The target was the DUF2283 domain-containing protein from Spirosoma.

Target sequence: MIKIHYDDKYEYYLSYFEGIPVKILRDRKTGEILFDAGSVAECLGYESTQAMMSDDQVLDTINQHTQETGTTPLRRI

Starting minibinder sequence: QNFFFFSAKFLLRLLTSLAQQAGEEQEQQQQEEETDLDDAFSAFKFYLKARSAYVVLKKKKKKKKKKQ

Here is the predicted structure of the unmutated complex.
């Protein structure tokens, strides 16, 4: 895992899973670790992020998280 | 194009849910992965390895529905 950049809000990291680049952020304020949805979709074998987001199980898990926390698990950066 | 990101805690929950559907035995869970990058990525890789068979099964289902 290599730190490729940082700004006031995030530290930007790059790593690889089976040759697939995985983009990871660390929120500097909270310490929260974030994974790029497109990287995740590719690692899981989906054709696109949209294909992953259309999977019923993915949607169910997102909905459960949203109900429990009052916030979407997706962060737009 | 917007860049969307998942929190590591949510992602591990998601991967566990996908493993459960495939009948895979899951490791726990999110005790140590809160802010440690290496732990979060190791958990991610661990669950993805379990997911390889699941993804193949989902592709077969989708191809069957596409009628080819």
């Amino acid at each position: 895992m290599i730190k490729i950049h940082y700004d006031d809000k995030y530290e930007y990291y790059l790593s690889y899973f089976e040759g697939i680049p995985v983009k990871i952020l660390r929120d500097r304020k909270t310490g929260e670790i974030l994974f790029d949805a497109g990287s995740v979709a590719e690692c899981l074998g989906y054709e696109s992020t949209q294909a992953m987001m259309s999977d019923d199980q993915v949607l169910d898990t997102i909905n459960q998280h949203t109900q429990e926390t009052g916030t979407t698990p997706l962060r737009r950066i | 194009q917007n860049f969307f990101f998942f929190s590591a805690k949510f992602l591990l929950r998601l991967l566990t849910s996908l493993a459960q559907q495939a009948g895979e035995e899951q490791e726990q869970q999110q005790q140590e992965e809160e802010t440690d990058l290496d732990d979060a990525f190791s958990a991610f890789k661990f669950y993805l390895k379990a997911r390889s068979a699941y993804v193949v099964l989902k592709k077969k289902k989708k191809k069957k529905k596409k009628k080819q």

Every structure and effect described here was predicted, and none was measured.

The first step, p.Glu25Gln+p.Lys45Gln, was expected to leave affinity unchanged. Binder position 25 lay in a loop and made no lasting contact in either form, while glutamine at position 45, in the second helix, rested against target Phe17 as lysine had. Neither charge appeared necessary, and the starting design remained the current lead.

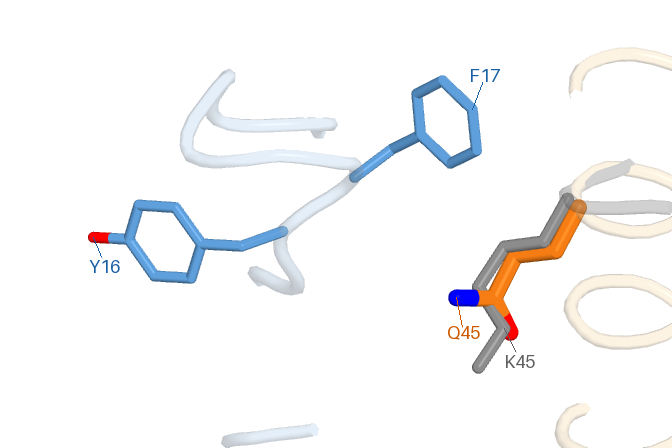
The p.Lys45Gln substitution beside target Tyr16 and Phe17, with the old side chain in gray, the new one in orange and target residues in blue. Dashes in these pictures mark polar contacts in a single prediction; the text follows the consensus of the predictions, so the two can differ.

In step 2, p.Leu48Ala+p.Ser52Lys was expected to enhance affinity. Alanine at binder position 48 kept leucine's contact with target Phe17 but gave up Cys43 and Leu44. One turn along the second helix, Lys52 replaced an unengaged serine, lying against target Leu44 and forming a salt bridge with Glu18. Binder Arg51 also gained polar links to target Tyr46 and Asp55. The new pairings may have outweighed the lost hydrophobic contact, though neither substitution was tested alone. This variant became the current lead.

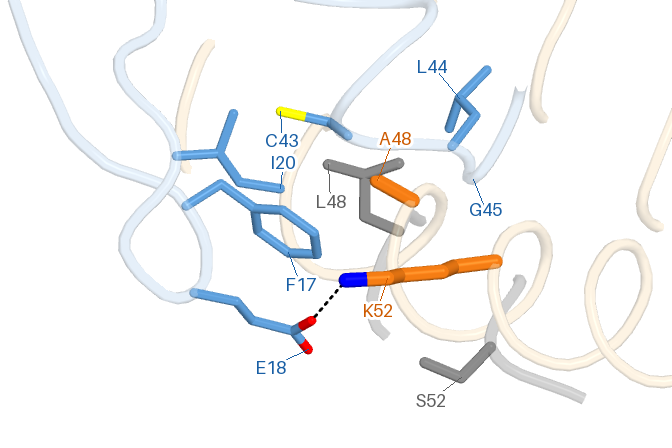
The p.Leu48Ala+p.Ser52Lys pair with target Phe17, Glu18, Cys43 and Leu44.

Step 3 introduced p.Phe3Tyr+p.Phe4Arg, with no appreciable change in expected affinity. These positions, at the entry to the binder's strand, kept their backbone hydrogen bonds to target Ile77 and Ala37, although Arg4 lacked the old ring's contacts with target Leu74 and Arg76. The main chain seemed to matter more here than the side chains. The pair was not retained.

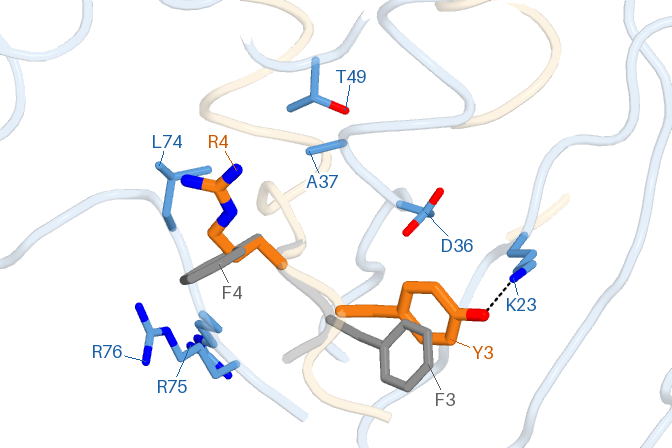
The p.Phe3Tyr+p.Phe4Arg pair near target Ala37, Leu74 and Arg76.

With p.Ser7Ala+p.Leu14Ala, step 4 was expected to reduce affinity. In the binder's strand, position 7 exchanged a contact with target Glu32 for a backbone hydrogen bond to Pro73. In its first helix, Leu14 had covered target Val58 and Thr61, whereas alanine only grazed Thr61, and binder Leu11 and Leu15 lost hydrophobic contacts too. A loosening of this helical face was the likelier cause, and the current lead stood.

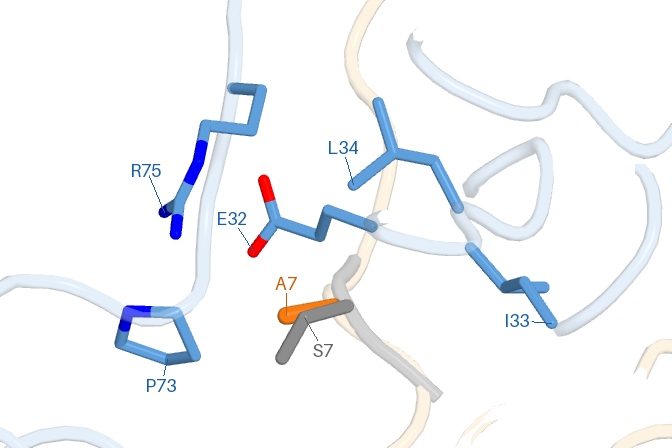
The p.Ser7Ala substitution near target Glu32, Leu34 and Pro73.

Step 5, p.Phe6Val+p.Phe44Trp, was expected to reduce affinity sharply. Valine preserved the binder strand's backbone bond to target Phe35 and its contact with Leu74, but no longer reached target Ala37 or Met52. In the second helix, Trp44 kept all of phenylalanine's partners and added target Val22, while binder Leu37 and Ala40 each lost contact with part of the target. An underfilled site at position 6, crowding at position 44, or both could have been responsible. The variant was dropped.

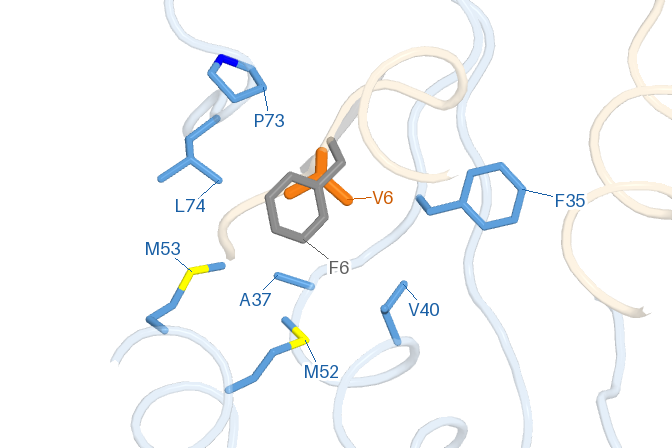
The p.Phe6Val substitution among target Phe35, Ala37, Met52 and Leu74.

The pairing p.Ala48Ser+p.Lys49Leu in step 6 was expected to reduce affinity. Binder Ala48 had sat against target Phe17, and Lys49 had brushed target Phe17 and Glu18, but neither replacement held a contact. Binder Arg51 also lost its links to target Tyr46 and Asp55. A polar hydroxyl may have suited the aromatic surface poorly, although its effect could not be separated from that of losing the lysine. Neither substitution was kept.

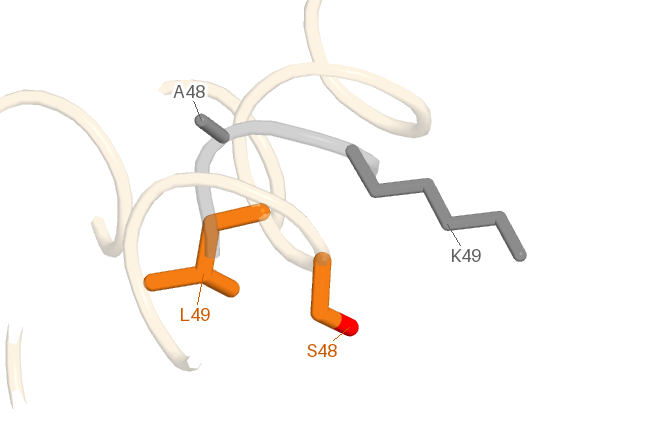
The p.Ala48Ser+p.Lys49Leu pair, with the earlier binder superimposed on the new pose.

At step 7, p.Ser7Pro+p.Lys58Arg was expected to enhance affinity. Where the binder's strand met its first helix, serine had touched target Glu32, and proline settled instead against target Leu34 and Arg75. Its ring restricts the backbone and may have steadied this junction. In the second helix, Lys58 had only skimmed target Gln57, whereas arginine formed a salt bridge with target Asp55, and binder Lys59 gained another with target Glu47. Both substitutions passed into the current lead.

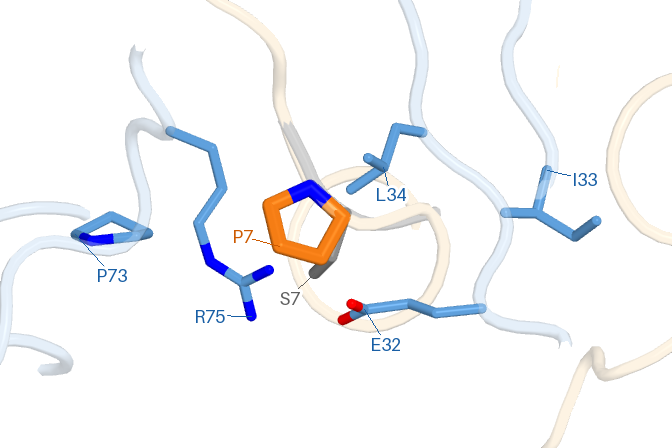
The p.Ser7Pro substitution with target Glu32, Leu34 and Arg75.

Expected affinity held steady in step 8, under p.Gln1Leu+p.Phe5Trp. The binder's first residue stayed free of the target. In the strand, Trp5 retained phenylalanine's contacts with target Leu25, Leu34, Phe35, Asp36 and Ile77 and extended to Lys23 and Ile24, while binder Asn2 lost its hydrogen bond to target Arg76. Wider coverage brought no net benefit, and the pair was set aside.

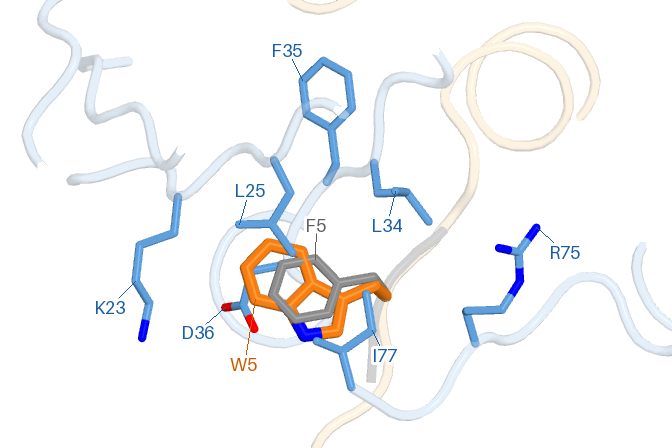
The p.Phe5Trp substitution against target Lys23, Leu25, Leu34 and Ile77.

Step 9, p.Ala40Arg+p.Arg58Met, was also expected to be neutral for affinity. In the binder's second helix, position 40 moved its contact from target Phe35 to Ile33. Methionine at position 58 abolished the salt bridge to target Asp55, and the one between binder Lys59 and target Glu47 disappeared with it. Unless Arg40 compensated, those bridges contributed little, which hinted that proline had mattered more in step 7. The current lead was unchanged.

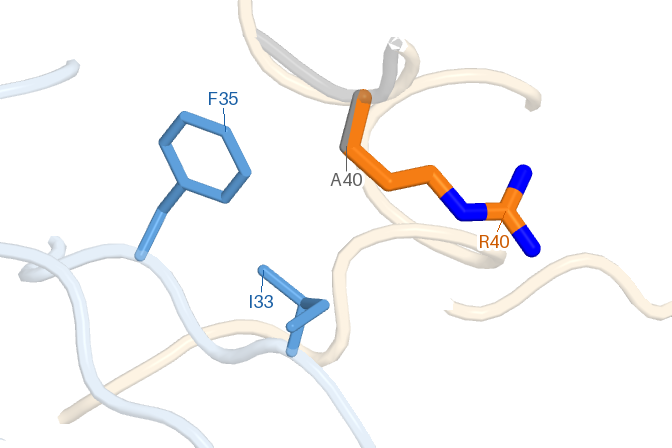
The p.Ala40Arg substitution beside target Ile33 and Phe35.

In step 10, p.Asn2His+p.Leu37Phe was expected to reduce affinity. Histidine in the binder's opening loop lost asparagine's hydrogen bond to target Arg76. In the second helix, Phe37 met the same target residues as leucine had: Met1, Tyr13, Ile24 and Ile33. Since that hydrogen bond had vanished without net cost in step 8, the contacts offered no clear explanation. The variant was discarded.

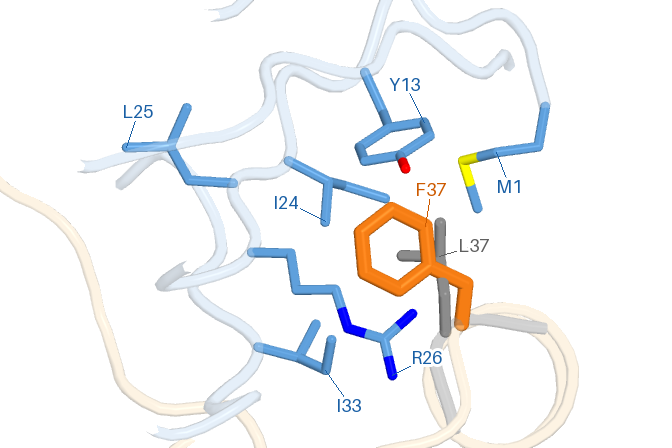
The p.Leu37Phe substitution among target Met1, Tyr13, Ile24 and Ile33.

Step 11 combined p.Phe6Asp+p.Asp38Phe and was expected to reduce affinity greatly. Binder Phe6 had nestled against target Ala37, Met52 and Leu74, while Asp38, in the second helix, had scarcely reached target Met1. The variant could not be placed reliably on the target, so its contacts were unknown. The cost of stripping water from a carboxylate in a hydrophobic site was one plausible cause. The current lead was retained.

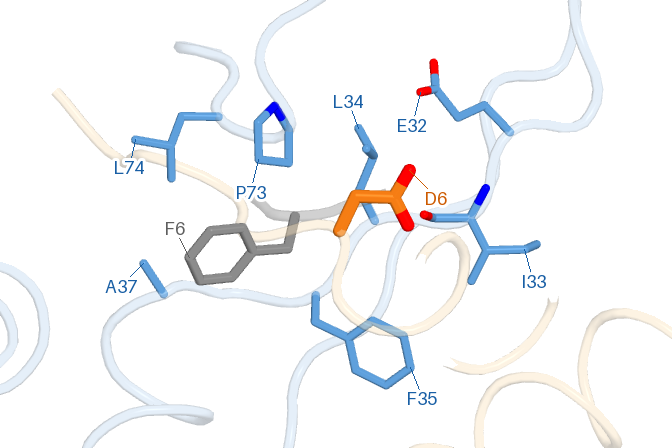
The p.Phe6Asp substitution with target Phe35, Ala37 and Leu74.

For p.Phe6Ser+p.Tyr54Trp, in step 12, a large reduction in affinity was expected. Binder Ser6 left the site that phenylalanine had filled and hydrogen-bonded to target Glu32, Arg75 and Pro73. The strand slipped in register, with binder Asn2 and Phe3 taking over the backbone bonds previously made by Phe3 and Phe4. In the second helix, Trp54 lost only a marginal contact with target Gln57. This variant too was rejected, and the slippage suggested that Phe6 anchored the strand.

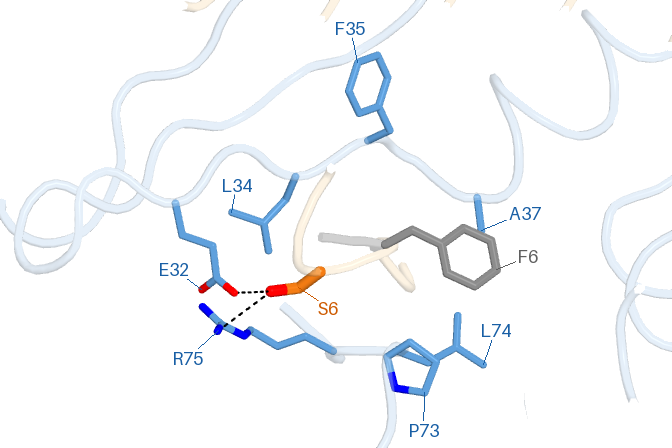
The p.Phe6Ser substitution near target Glu32, Leu34, Pro73 and Arg75.

Step 13, p.Phe4Tyr+p.Lys52Arg, left expected affinity much as it was. Binder Tyr4 reproduced phenylalanine's contacts. Arg52 kept the salt bridge to target Glu18 and added hydrogen bonds to the backbone of target Glu42 and Cys43, while binder Asn2 and Lys59 lost polar links. Such bonds replace ones made with water, which may explain why they added little. The pair was not adopted.

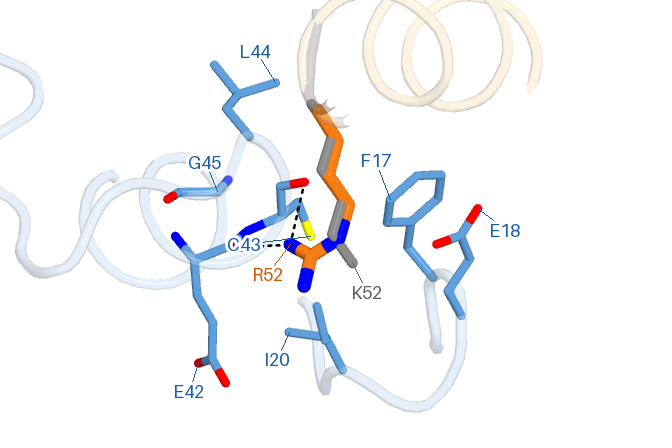
The p.Lys52Arg substitution with target Glu18, Glu42, Cys43 and Leu44.

In step 14, p.Phe44Tyr+p.Arg51Leu was expected to reduce affinity. Binder Phe44 had lain among target Phe17, Phe35, Val40 and Cys43, but tyrosine moved to target Met1, Ser15 and Ile24 and hydrogen-bonded to the backbone of Tyr16. Binder Leu51 traded arginine's polar links for contact with target Phe17 and Cys43. The binder as a whole shifted, and its Leu37 lost most of its partners. The new hydroxyl's need for a polar partner may have driven the move, as may the new leucine. Neither was carried forward.

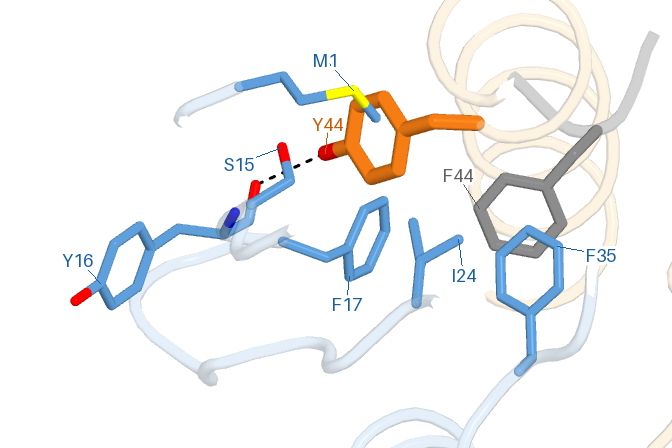
The p.Phe44Tyr substitution near target Met1, Ser15, Tyr16 and Ile24, with the earlier binder superimposed on the new pose.

Step 15 brought p.Arg51Ala+p.Val55Ile, which was expected to enhance affinity. In the binder's second helix, Ala51 surrendered arginine's bonds to target Tyr46, Gln57 and Asp55 and only brushed Leu44. Binder Ile55 leaned on target Tyr46, where valine had touched both Gly45 and Tyr46. Binder Tyr54 gained a hydrogen bond to target Gln57, amid other small gains and losses. The contacts did not readily account for the result, although removing a long, charged side chain may have let its neighbors settle better. This variant became the current lead.

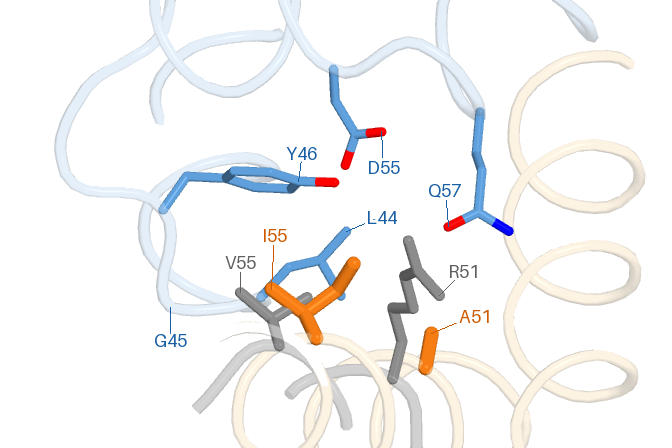
The p.Arg51Ala+p.Val55Ile pair with target Leu44, Tyr46, Asp55 and Gln57.

From p.Asp38Glu+p.Lys45Gln, in step 16, no real change in affinity was expected. Binder position 38 lost its faint contact with target Met1, and Gln45 only skirted target Tyr16 and Phe17, where lysine had rested on Phe17. Both positions seemed peripheral, and the current lead stood.

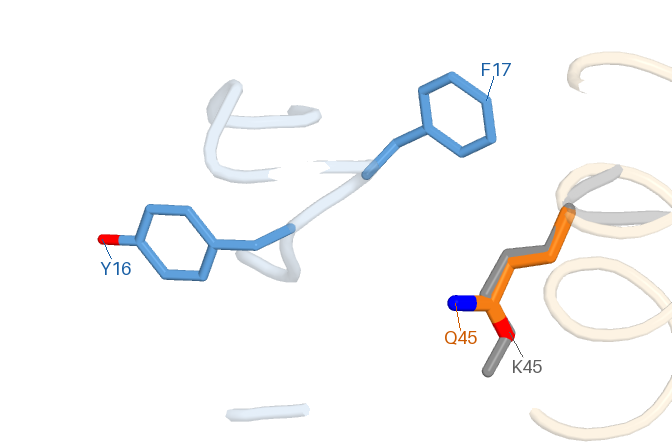
The p.Lys45Gln substitution next to target Tyr16 and Phe17.

Step 17, p.Glu34Val+p.Thr35Gly, was likewise neutral for predicted affinity. In the loop before the binder's second helix, Val34 came just within reach of target Ile33, and Gly35 grazed target Gly31 and Ile33 as threonine had. Such light contact probably offered little to gain or lose, and the pair was not kept.

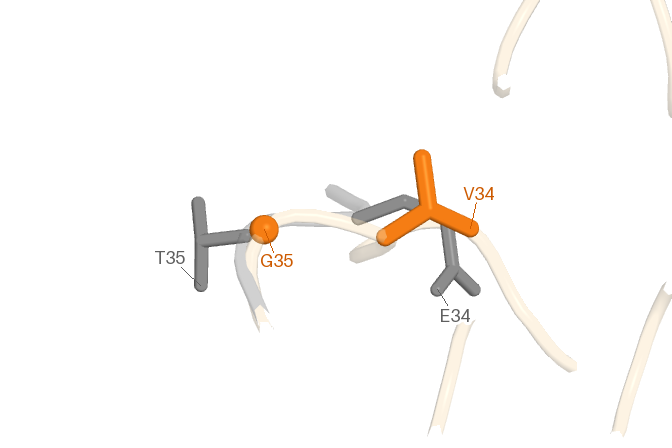
The p.Glu34Val+p.Thr35Gly pair in the binder.

With p.Lys45Gln+p.Lys59Arg, step 18 was expected to preserve affinity. Binder position 45 still lay against target Phe17, and Arg59 donated a hydrogen bond to the backbone of target Gly45, just as lysine had. The replacements apparently did the same work as the originals, and the current lead remained.

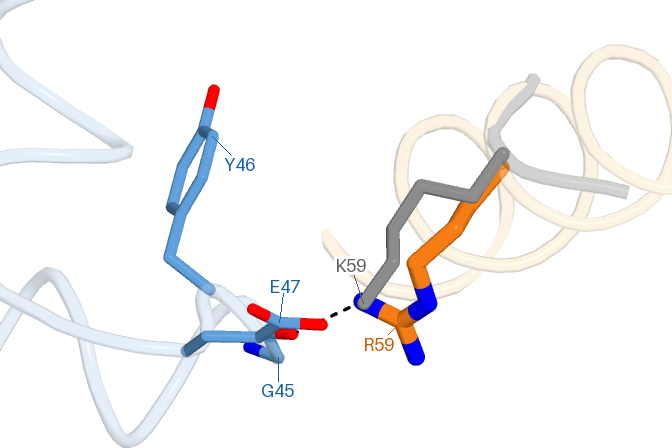
The p.Lys59Arg substitution near target Gly45, Tyr46 and Glu47.

In step 19, p.Lys45Gln+p.Lys49Arg made little difference to expected affinity. Binder Gln45 touched target Phe17 more lightly than lysine had, and Arg49 kept the same glancing contact with target Phe17 and Glu18. This edge of the interface appeared tolerant of long polar side chains, and neither substitution was adopted.

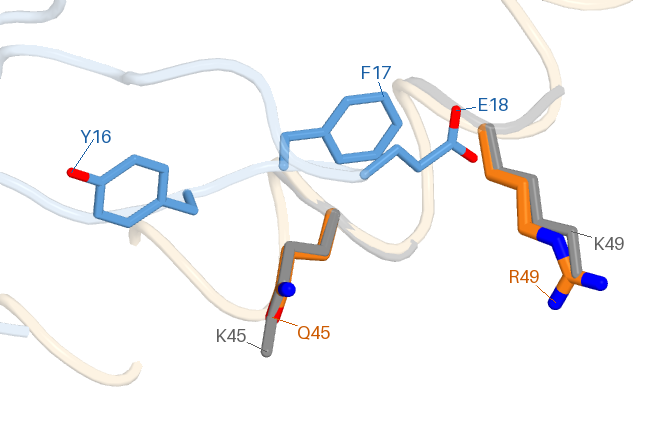
The p.Lys45Gln+p.Lys49Arg pair beside target Tyr16, Phe17 and Glu18.

The best design overall was the lead from step 15, carrying p.Ser7Pro+p.Leu48Ala+p.Arg51Ala+p.Ser52Lys+p.Val55Ile+p.Lys58Arg. Together these substitutions were expected to enhance affinity greatly over the starting design, and the interface was modelled with confidence.

Final sequence: QNFFFFPAKFLLRLLTSLAQQAGEEQEQQQQEEETDLDDAFSAFKFYAKAAKAYIVLRKKKKKKKKKQ

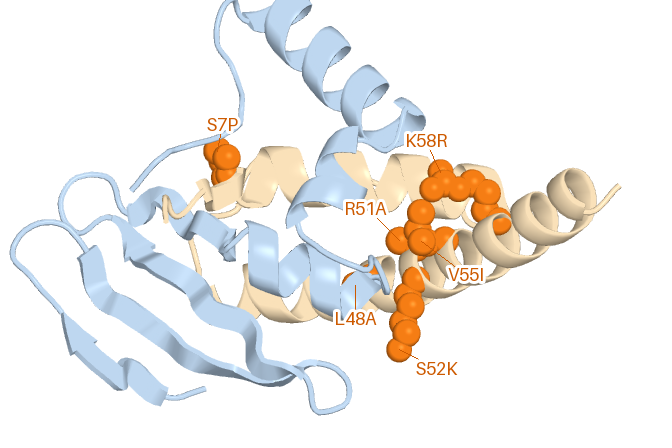
The whole final complex, with the target in pale blue, the binder in pale orange and the side chains that differ from the start as orange spheres.

The predictions favored a binder strand paired with the target's backbone through positions 3 to 6, with an aromatic ring at 5, phenylalanine at 6 against target Ala37, Met52 and Leu74, and proline at 7. They also favored two hydrophobic helical faces. Binder Phe10, Leu11, Leu14 and Leu15 covered target Val40, Leu44, Val58 and Thr61, while binder Leu37, Phe41 and Phe44 covered target Phe17, Ile24, Ile33 and Phe35, although several of these positions were never varied. Further along the second helix, the preferred combination was alanine at 48 and 51, isoleucine at 55, and a positive side chain at 52 facing target Glu18.

The predictions disfavored small or polar residues at binder position 6 most strongly. Variants with alanine at 14, phenylalanine at 37, tyrosine or tryptophan at 44, or serine at 48 also fared worse, though each carried a second substitution. Extra hydrogen bonds and charge changes around the rim generally counted for less than keeping the strand in register and the hydrophobic faces in place.